# Reading the interface between a minibinder and MsrA

The target is peptide methionine sulfoxide reductase MsrA from Malacoplasma penetrans.

Target sequence: MIKKIYLAGGCFWGIEQYYNLNQKIISTNVGYLNSKIDNPTYKDVCNNITDAVEAVELTYDDQVISLNEIIDLLFKVIDPTSINKQGNDIGRQYRTGIYSRDSNELMAIQEKINELQNNYSKLIQTEVMLVDNYYLAEEYHQKYLEKNPNGYCHINLKAK

Starting binder: PRPLTKEEAAELVALLKEEYGLPLQSFYLAIALVDDIIRSEGLSEDDKLSPEQQKKLIEFGEELGIPEAMQEVIDYYNQ

The predicted pose of the binder on its target:
């Protein structure tokens, strides 16, 4: 079945490219998720008036790759115990998270997080909640590292 | 001016980070926008960003919330 899941792991340029390079992923885009204002811009998010997170929408076939595998991949490239930052990217927009439109899926995601906790001495801070809203980021953000291969990337794109 | 290498971009961003309390993403976006204009439009005969190109970039800088940082990026390219 074709499914969508929303992932946050710091700057969405790196997270998008990480999954966009994976042949098992159908498509990606980047956006601002769970904004307290309508139609947030990049400027609004940076000024911390939205409480939105930088997120990647993944489209995948659950017969080709499972949600648990997608979560495993995410945890290879993020620090899931950090609060409101990843690496040198500091701010609420850079918090980690896994978001779904399906509340039953959230229960499965939380179970997976509980299993992953055994690998960490600090409490996993990755946010698990419903998608309230999702606004596509500006076109210059879409596929940024594909367009700008020498651009900023906060993660190891080759982690497996 | 020409599109910056990865190392040149990181050096410029380090300078901007010292002056502005803004995300690194914003500074890299400014650099990418200048690089895109150079690639798509070329440069003036004196190998500088034209007044028209600089105006477009400053307007973009205002949209991004970084008009002062964008001016410094422009100056870096035109030196």

All structures and binding outcomes here are computed, and none comes from an experiment.

## Helices 1 and 2 and the supporting fold

The first candidate carries V13A and V73T, and its predicted affinity is far lower than that of its parent, the starting binder. These positions, in helices 1 and 4, have no lasting contact with the target before or after. Elsewhere, binder L33 and D36 reach target Y140, while binder Q25 loses its hydrogen bond to target E54. Smaller or more polar side chains may shift the fold, but any such effect is indirect. The parent stays.

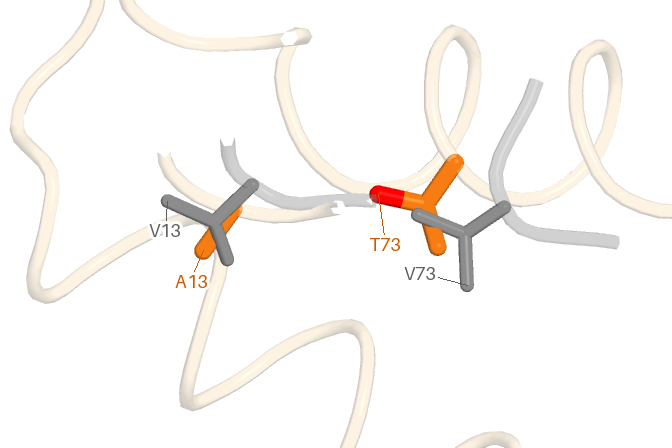
V13A and V73T, with old side chains gray and new ones orange; target residues, blue in the close-ups, are too distant to appear here. In every panel, a dashed line is a polar contact in that particular model; the text follows the consensus of the predictions, so the two can differ.

With A9R, L24M, Q25K and L29A, the modelled interaction gets weaker. In helix 2, K25 turns the hydrogen bond with target E54 into a salt bridge, and in helix 1, R9 bonds to the backbone of target N150. However, A29 keeps target W13 but cannot reach Y140 as leucine does, and the binder's S26 backbone lets go of target Y42. These losses may outweigh the new polar contacts.

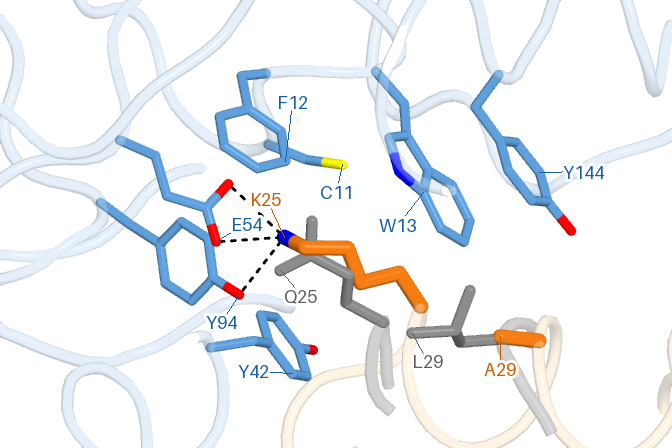
Q25K and L29A among target residues including W13, Y42, E54 and Y94.

A9M and E19K, both in helix 1, give a candidate that is predicted to bind more tightly. Methionine is long enough to lie against target N150, which alanine does not reach, while position 19 stays clear of the target. The added packing is a plausible cause, though neither mutation is tested alone. Both pass into the new parent.

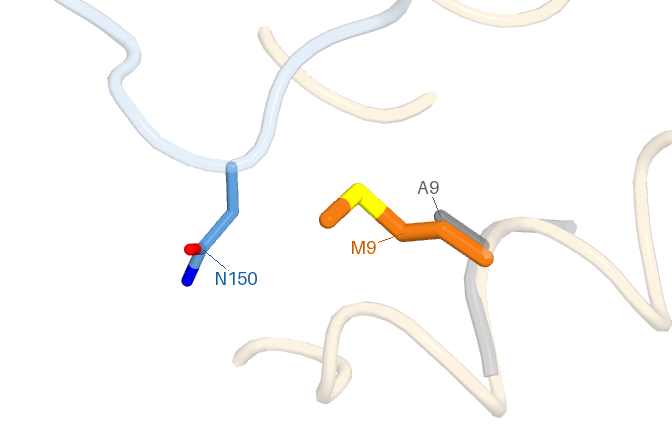
A9M beside target N150.

Combining K6P, A32D, D36E and Q71S leaves predicted affinity about the same. In helix 2, D32 keeps alanine's contact with target Y144 and adds a hydrogen bond, as a carboxylate can with a tyrosine hydroxyl. P6 gives up lysine's contact with target N150, and positions 36 and 71 do not engage the target. Gain and loss may cancel, and the parent is retained.

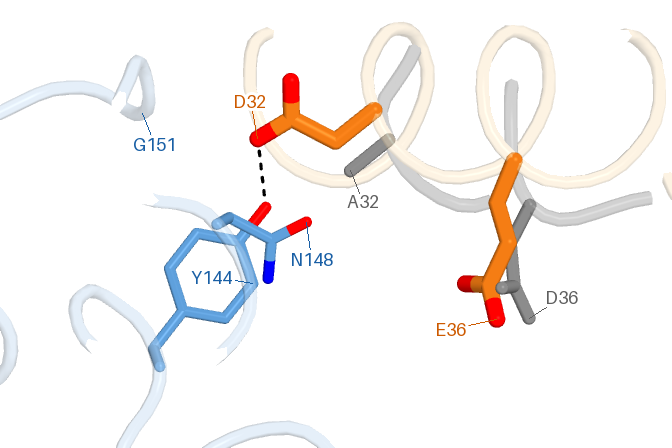
A32D and D36E with target Y144, N148 and G151.

## The loop before helix 2, and helix 3

The candidate with K6T, P23V and E63Y comes out behind in the prediction. T6 still meets target N150, and V23 still meets target Y94. In helix 3, Y63 replaces a like-charge approach to target E138 with a hydrogen bond, but rests on target Y140 without glutamate's bond to it. Binder S26 also stops packing against target Y42, perhaps because the loop before it lacks proline's rigidity.

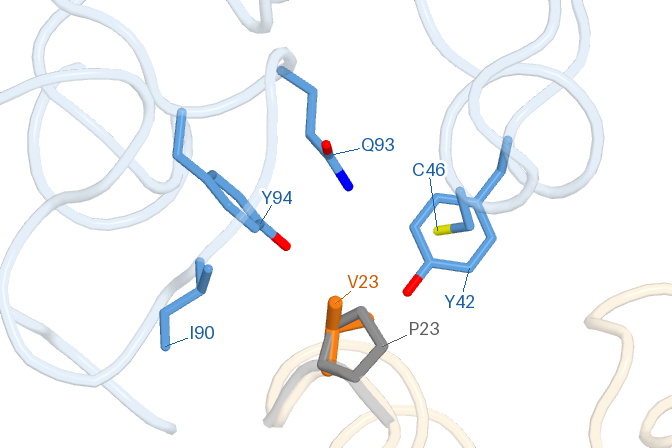
P23V with target Y42, C46, I90, Q93 and Y94.

Predicted affinity is lower with P23N and E62A. The proline ring sits against target Y94, whereas the polar asparagine only grazes target Y42. Position 62 loses its backbone hydrogen bond to target K43, and binder L29 parts from target Y144. Any of these could contribute, and the two mutations cannot be judged separately.

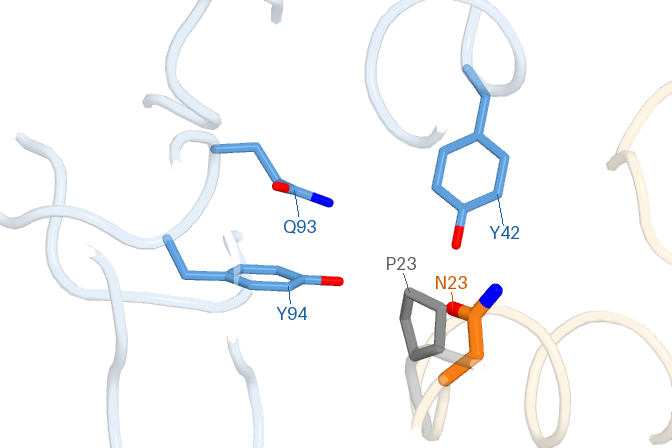
P23N near target Y42, Q93 and Y94.

E7A, L22M, L33A and V34A produce what is expected to be a stronger binder. The contacts explain little: M22 in the loop just brushes target C46, and the other positions have no stable target partner in either form. The smaller side chains at 33 and 34 might let helix 2 settle differently, but that is conjecture. All four mutations are carried forward.

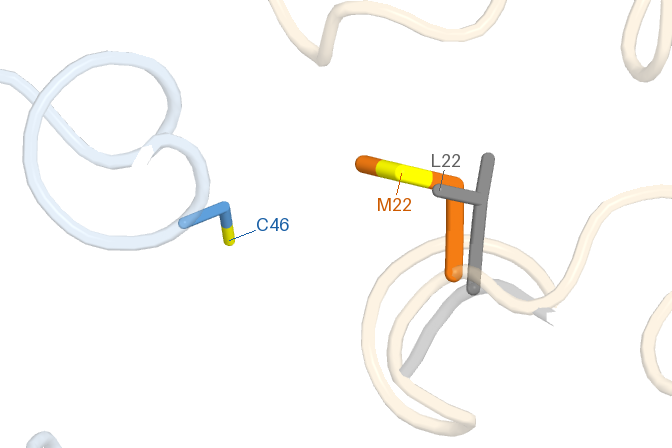
L22M next to target C46.

## Helix 2 and the pocket around target W13

With K17A, Q25Y and E63Y, the candidate is predicted to bind far more weakly. No reliable bound arrangement emerges, so only the parent offers clues. There, Q25 lies among target C11, W13, Y42 and Y94 and hydrogen-bonds to E54 and Y94, while binder K17 and E63 only skim the surface. Position 25 is thus the likeliest cause, since a broad ring may not fit where a slender amide does.

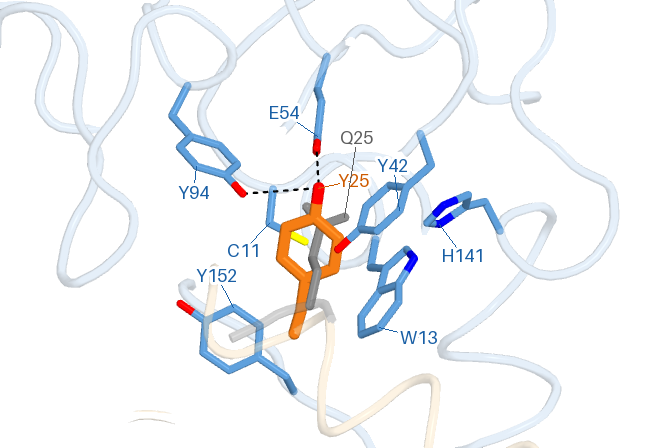
Q25Y with target residues including C11, W13, Y42, E54 and Y94.

Q25I, Y28L and F60W make the modelled interaction much weaker, and the binder's placement is again uncertain. Isoleucine cannot supply glutamine's side-chain hydrogen bonds. Leucine lacks the flat ring that Y28 lays against target W13 and Y152, and tryptophan needs more room than F60 takes beside target Y140. Each is a credible source of the loss.

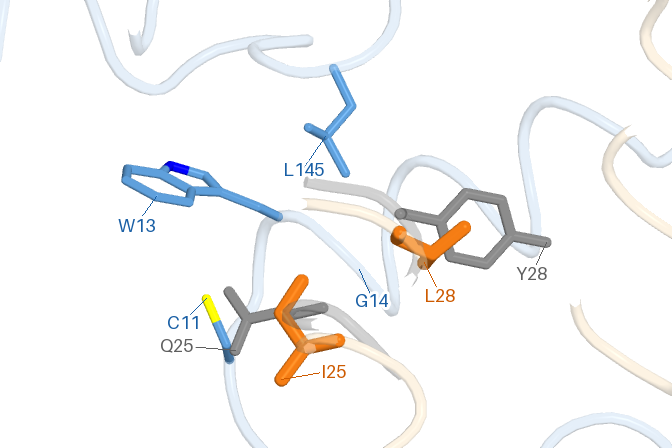
Q25I and Y28L, with the parent overlaid on the new pose, near target C11, W13, G14 and L145.

A candidate bearing K17Y, P23V and L24K is expected to be a weaker binder. V23 keeps target Y94 but loses C46. L24 rests against target Y152, whereas K24 merely brushes target N88, and Y17 finds no lasting partner. The backbone of binder Y28 also loses its bond to target Y144. Reduced nonpolar packing at the start of helix 2 may account for the decline.

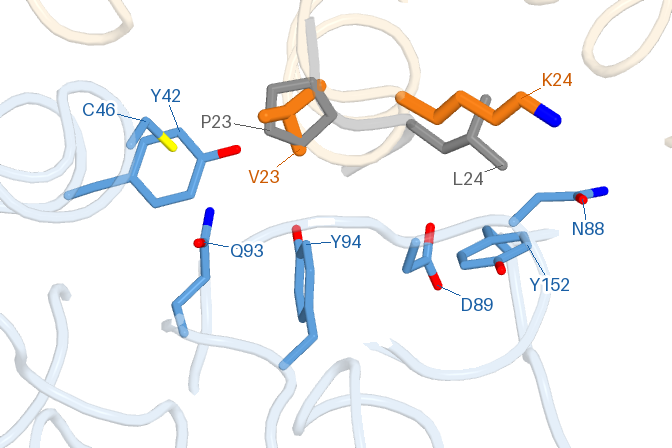
P23V and L24K with target residues including C46, N88, Y94 and Y152.

Predicted affinity is far lower for Q25Y, S26M, Y28L and L64I, and the new contacts are too uncertain to read. In the parent, S26 bonds to target Y42 through both backbone and side chain, and L64 lies against target Y42 and Y140. Methionine removes the serine hydroxyl and adds bulk. Q25Y and Y28L have each accompanied a large drop already, so no single mutation can be blamed.

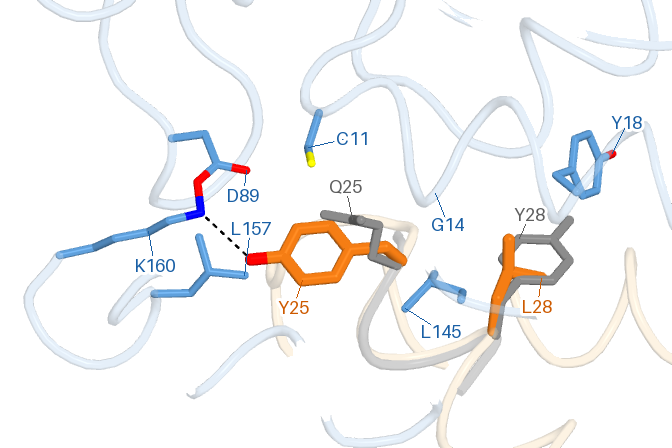
Q25Y and Y28L, with the parent overlaid on the new pose, near target residues including C11, G14, Y18 and L145.

P23V, L24R, S26I and E63M come out far behind in the prediction. R24 retains target Y152 and gains a salt bridge to target D89, and M63 settles against target Y140. Yet V23 makes only glancing contacts, I26 lacks serine's hydrogen bonds to target Y42, and binder Q25 leaves target E54 and Y42 for D89 and Y152. The new salt bridge apparently cannot compensate for disturbing the pocket.

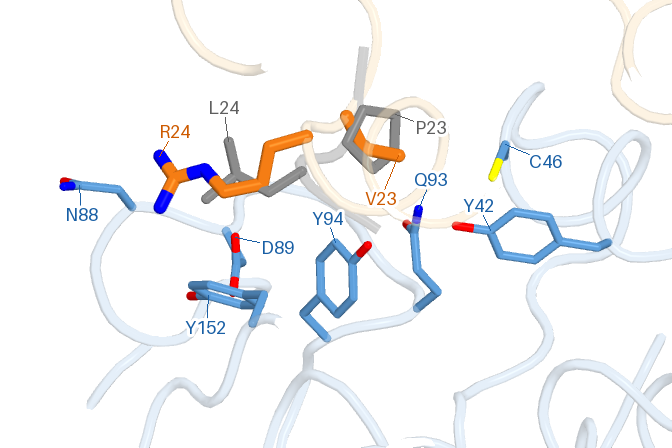
P23V and L24R with target residues including Y42, D89, Y94 and Y152.

The modelled interaction is essentially unchanged by M22V, L24M and Q25K, so the parent stays. M24 covers target Y152 as leucine does, and V22 drops a faint contact with target C46. K25 forms a salt bridge with target E54, although the bond to target Y94 is lost, as are backbone bonds from binder S26 and Y28. An unbranched, polar-tipped residue seems tolerable at 25. That points to A9R or L29A in the earlier lysine candidate, though its parent is different.

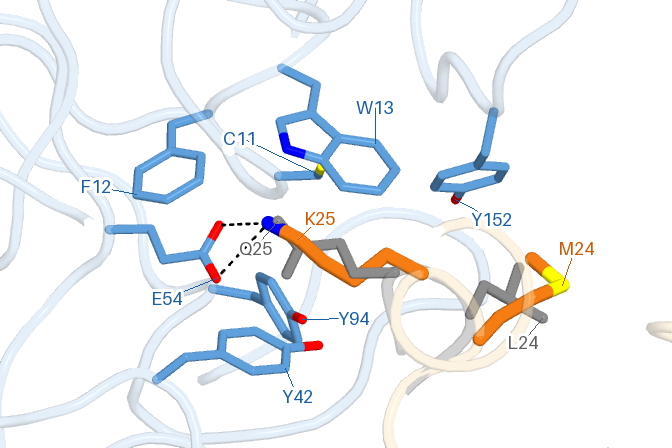
Q25K and L24M with target residues including W13, E54, Y94 and Y152.

## The flanks of the pocket

P23N, D36E, L49F and E62A come out level with the parent in the prediction and are not kept. N23 trades proline's packing against target C46 and Y94 for a light touch on Y42, while positions 36 and 49 remain off the interface. Unlike in the earlier pairing of P23N with E62A, the backbone at 62 keeps its bond to target K43. That bond evidently does not require glutamate, and its survival may soften the result.

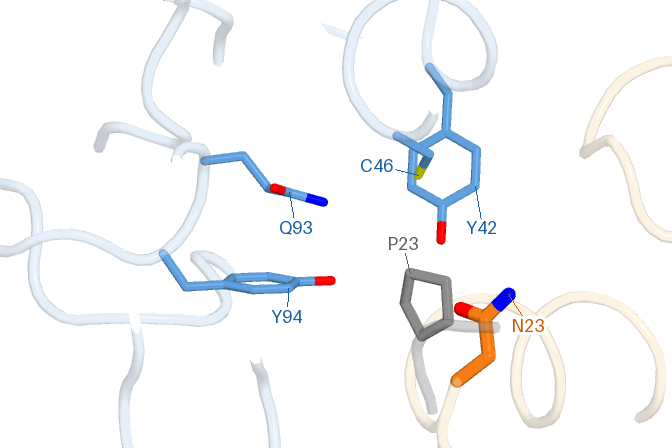
P23N with target Y42, C46, Q93 and Y94.

With V13F, P23N, S26E and Y28E, the candidate is expected to be a much weaker binder. Contacts alone do not explain this: N23 bonds to target Y94, and E28 bonds to target Y144 and the Y152 backbone. F13 stays away from the target, and E26 loses serine's side-chain bond to target Y42. One possibility is that stripping water from the new carboxylates, on a largely aromatic surface, costs more than the bonds return.

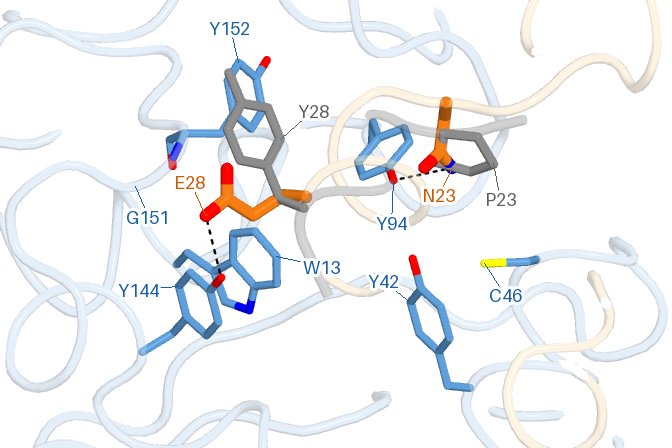
Y28E and P23N with target residues including W13, Y94, Y144 and Y152.

V13A, K17Q and V73T give slightly higher predicted affinity, and this candidate becomes the parent. Q17 grazes target N88 just as lysine does, and the other positions remain out of contact, so the interface offers no clear reason. V13A and V73T are the very pair that falls far behind on the starting binder. Their effect seems to depend on the surrounding sequence, whether K17Q or the mutations adopted in between.

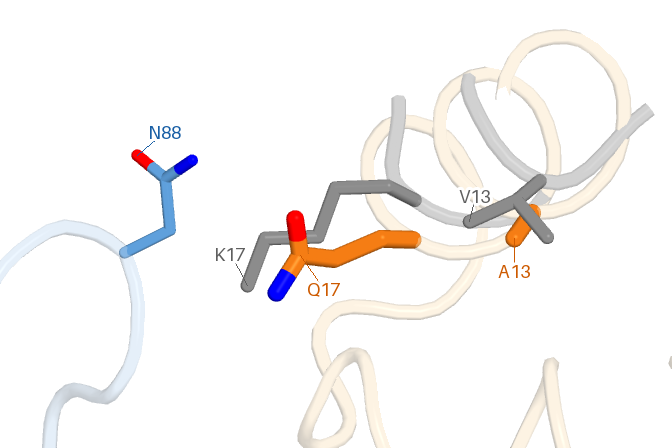
K17Q and V13A with target N88.

The combination of L24M, Q25K, Y28S and A32T is predicted to bind much more weakly, with no trustworthy placement on the target. L24M and Q25K are tolerated in an earlier candidate, and the parent's A32 only skims target Y144 and N148. Suspicion therefore falls on Y28S, which removes the ring lying against target W13, G151 and Y152, although A32T is not ruled out.

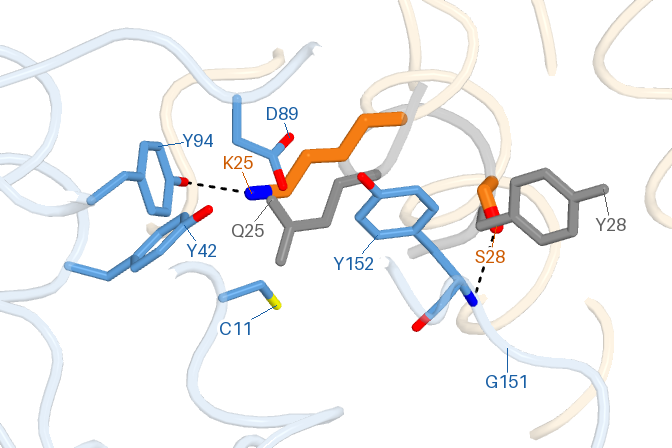
Q25K and Y28S, with the parent overlaid on the new pose, near target residues including C11, Y42, Y94 and Y152.

Q17S and A32D make no appreciable difference to predicted affinity, and the parent stands. S17 loses the faint contact with target N88, while D32 again rests against target Y144 and hydrogen-bonds to it. Neither candidate containing A32D pulls ahead, which suggests that this bond roughly replaces what aspartate would get from water.

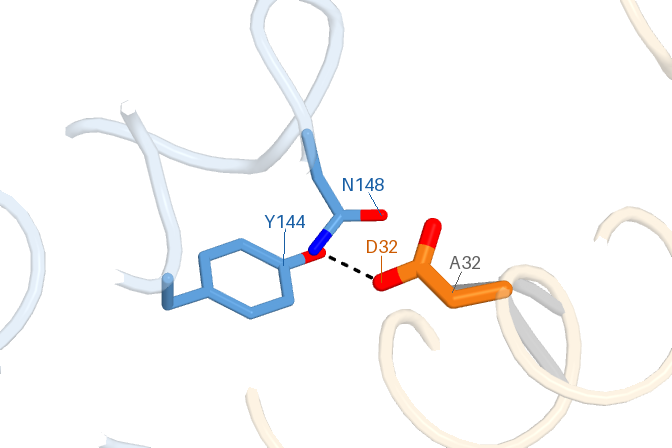
A32D beside target Y144 and N148.

## The interface as a whole

The best design carries E7A, A9M, V13A, K17Q, E19K, L22M, L33A, V34A and V73T. Its predicted affinity is far higher than that of the starting binder, and its interface is modelled with confidence.

Final sequence: PRPLTKAEMAELAALLQEKYGMPLQSFYLAIAAADDIIRSEGLSEDDKLSPEQQKKLIEFGEELGIPEAMQETIDYYNQ

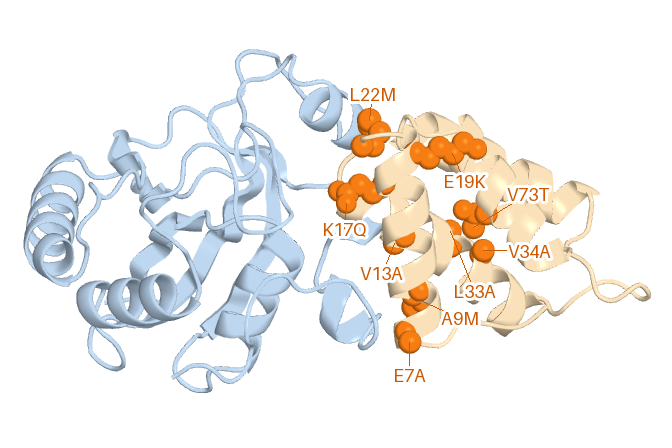
The final complex, with the target pale blue, the binder pale orange and side chains that differ from the start as orange spheres.

The predictions favor preserving the start of helix 2. Binder position 25 suits a slender, polar-tipped side chain that slips among target C11, W13 and Y42 to reach E54: glutamine, with lysine tolerated in one setting. They also favor a small hydroxyl-bearing residue at 26 for target Y42, an aromatic ring at 28 for target W13 and Y152, and leucine at 29 for target W13, Y42, Y140 and Y144.

Around this center, leucine or methionine at 24 covers target Y152, and no candidate replacing P23 comes out ahead. In helix 3, nonpolar F60 and L64 lie against target Y140, E63 hydrogen-bonds to it, and the backbone at 62 holds target K43.

The predictions disfavor bulky or branched residues at 25, larger ones at 26 and loss of the ring at 28, although all of these are inferred from combined mutations. An extra hydrogen bond or salt bridge is no assurance of higher predicted affinity. The favored candidates keep the central side chains and adjust the rim and the supporting fold.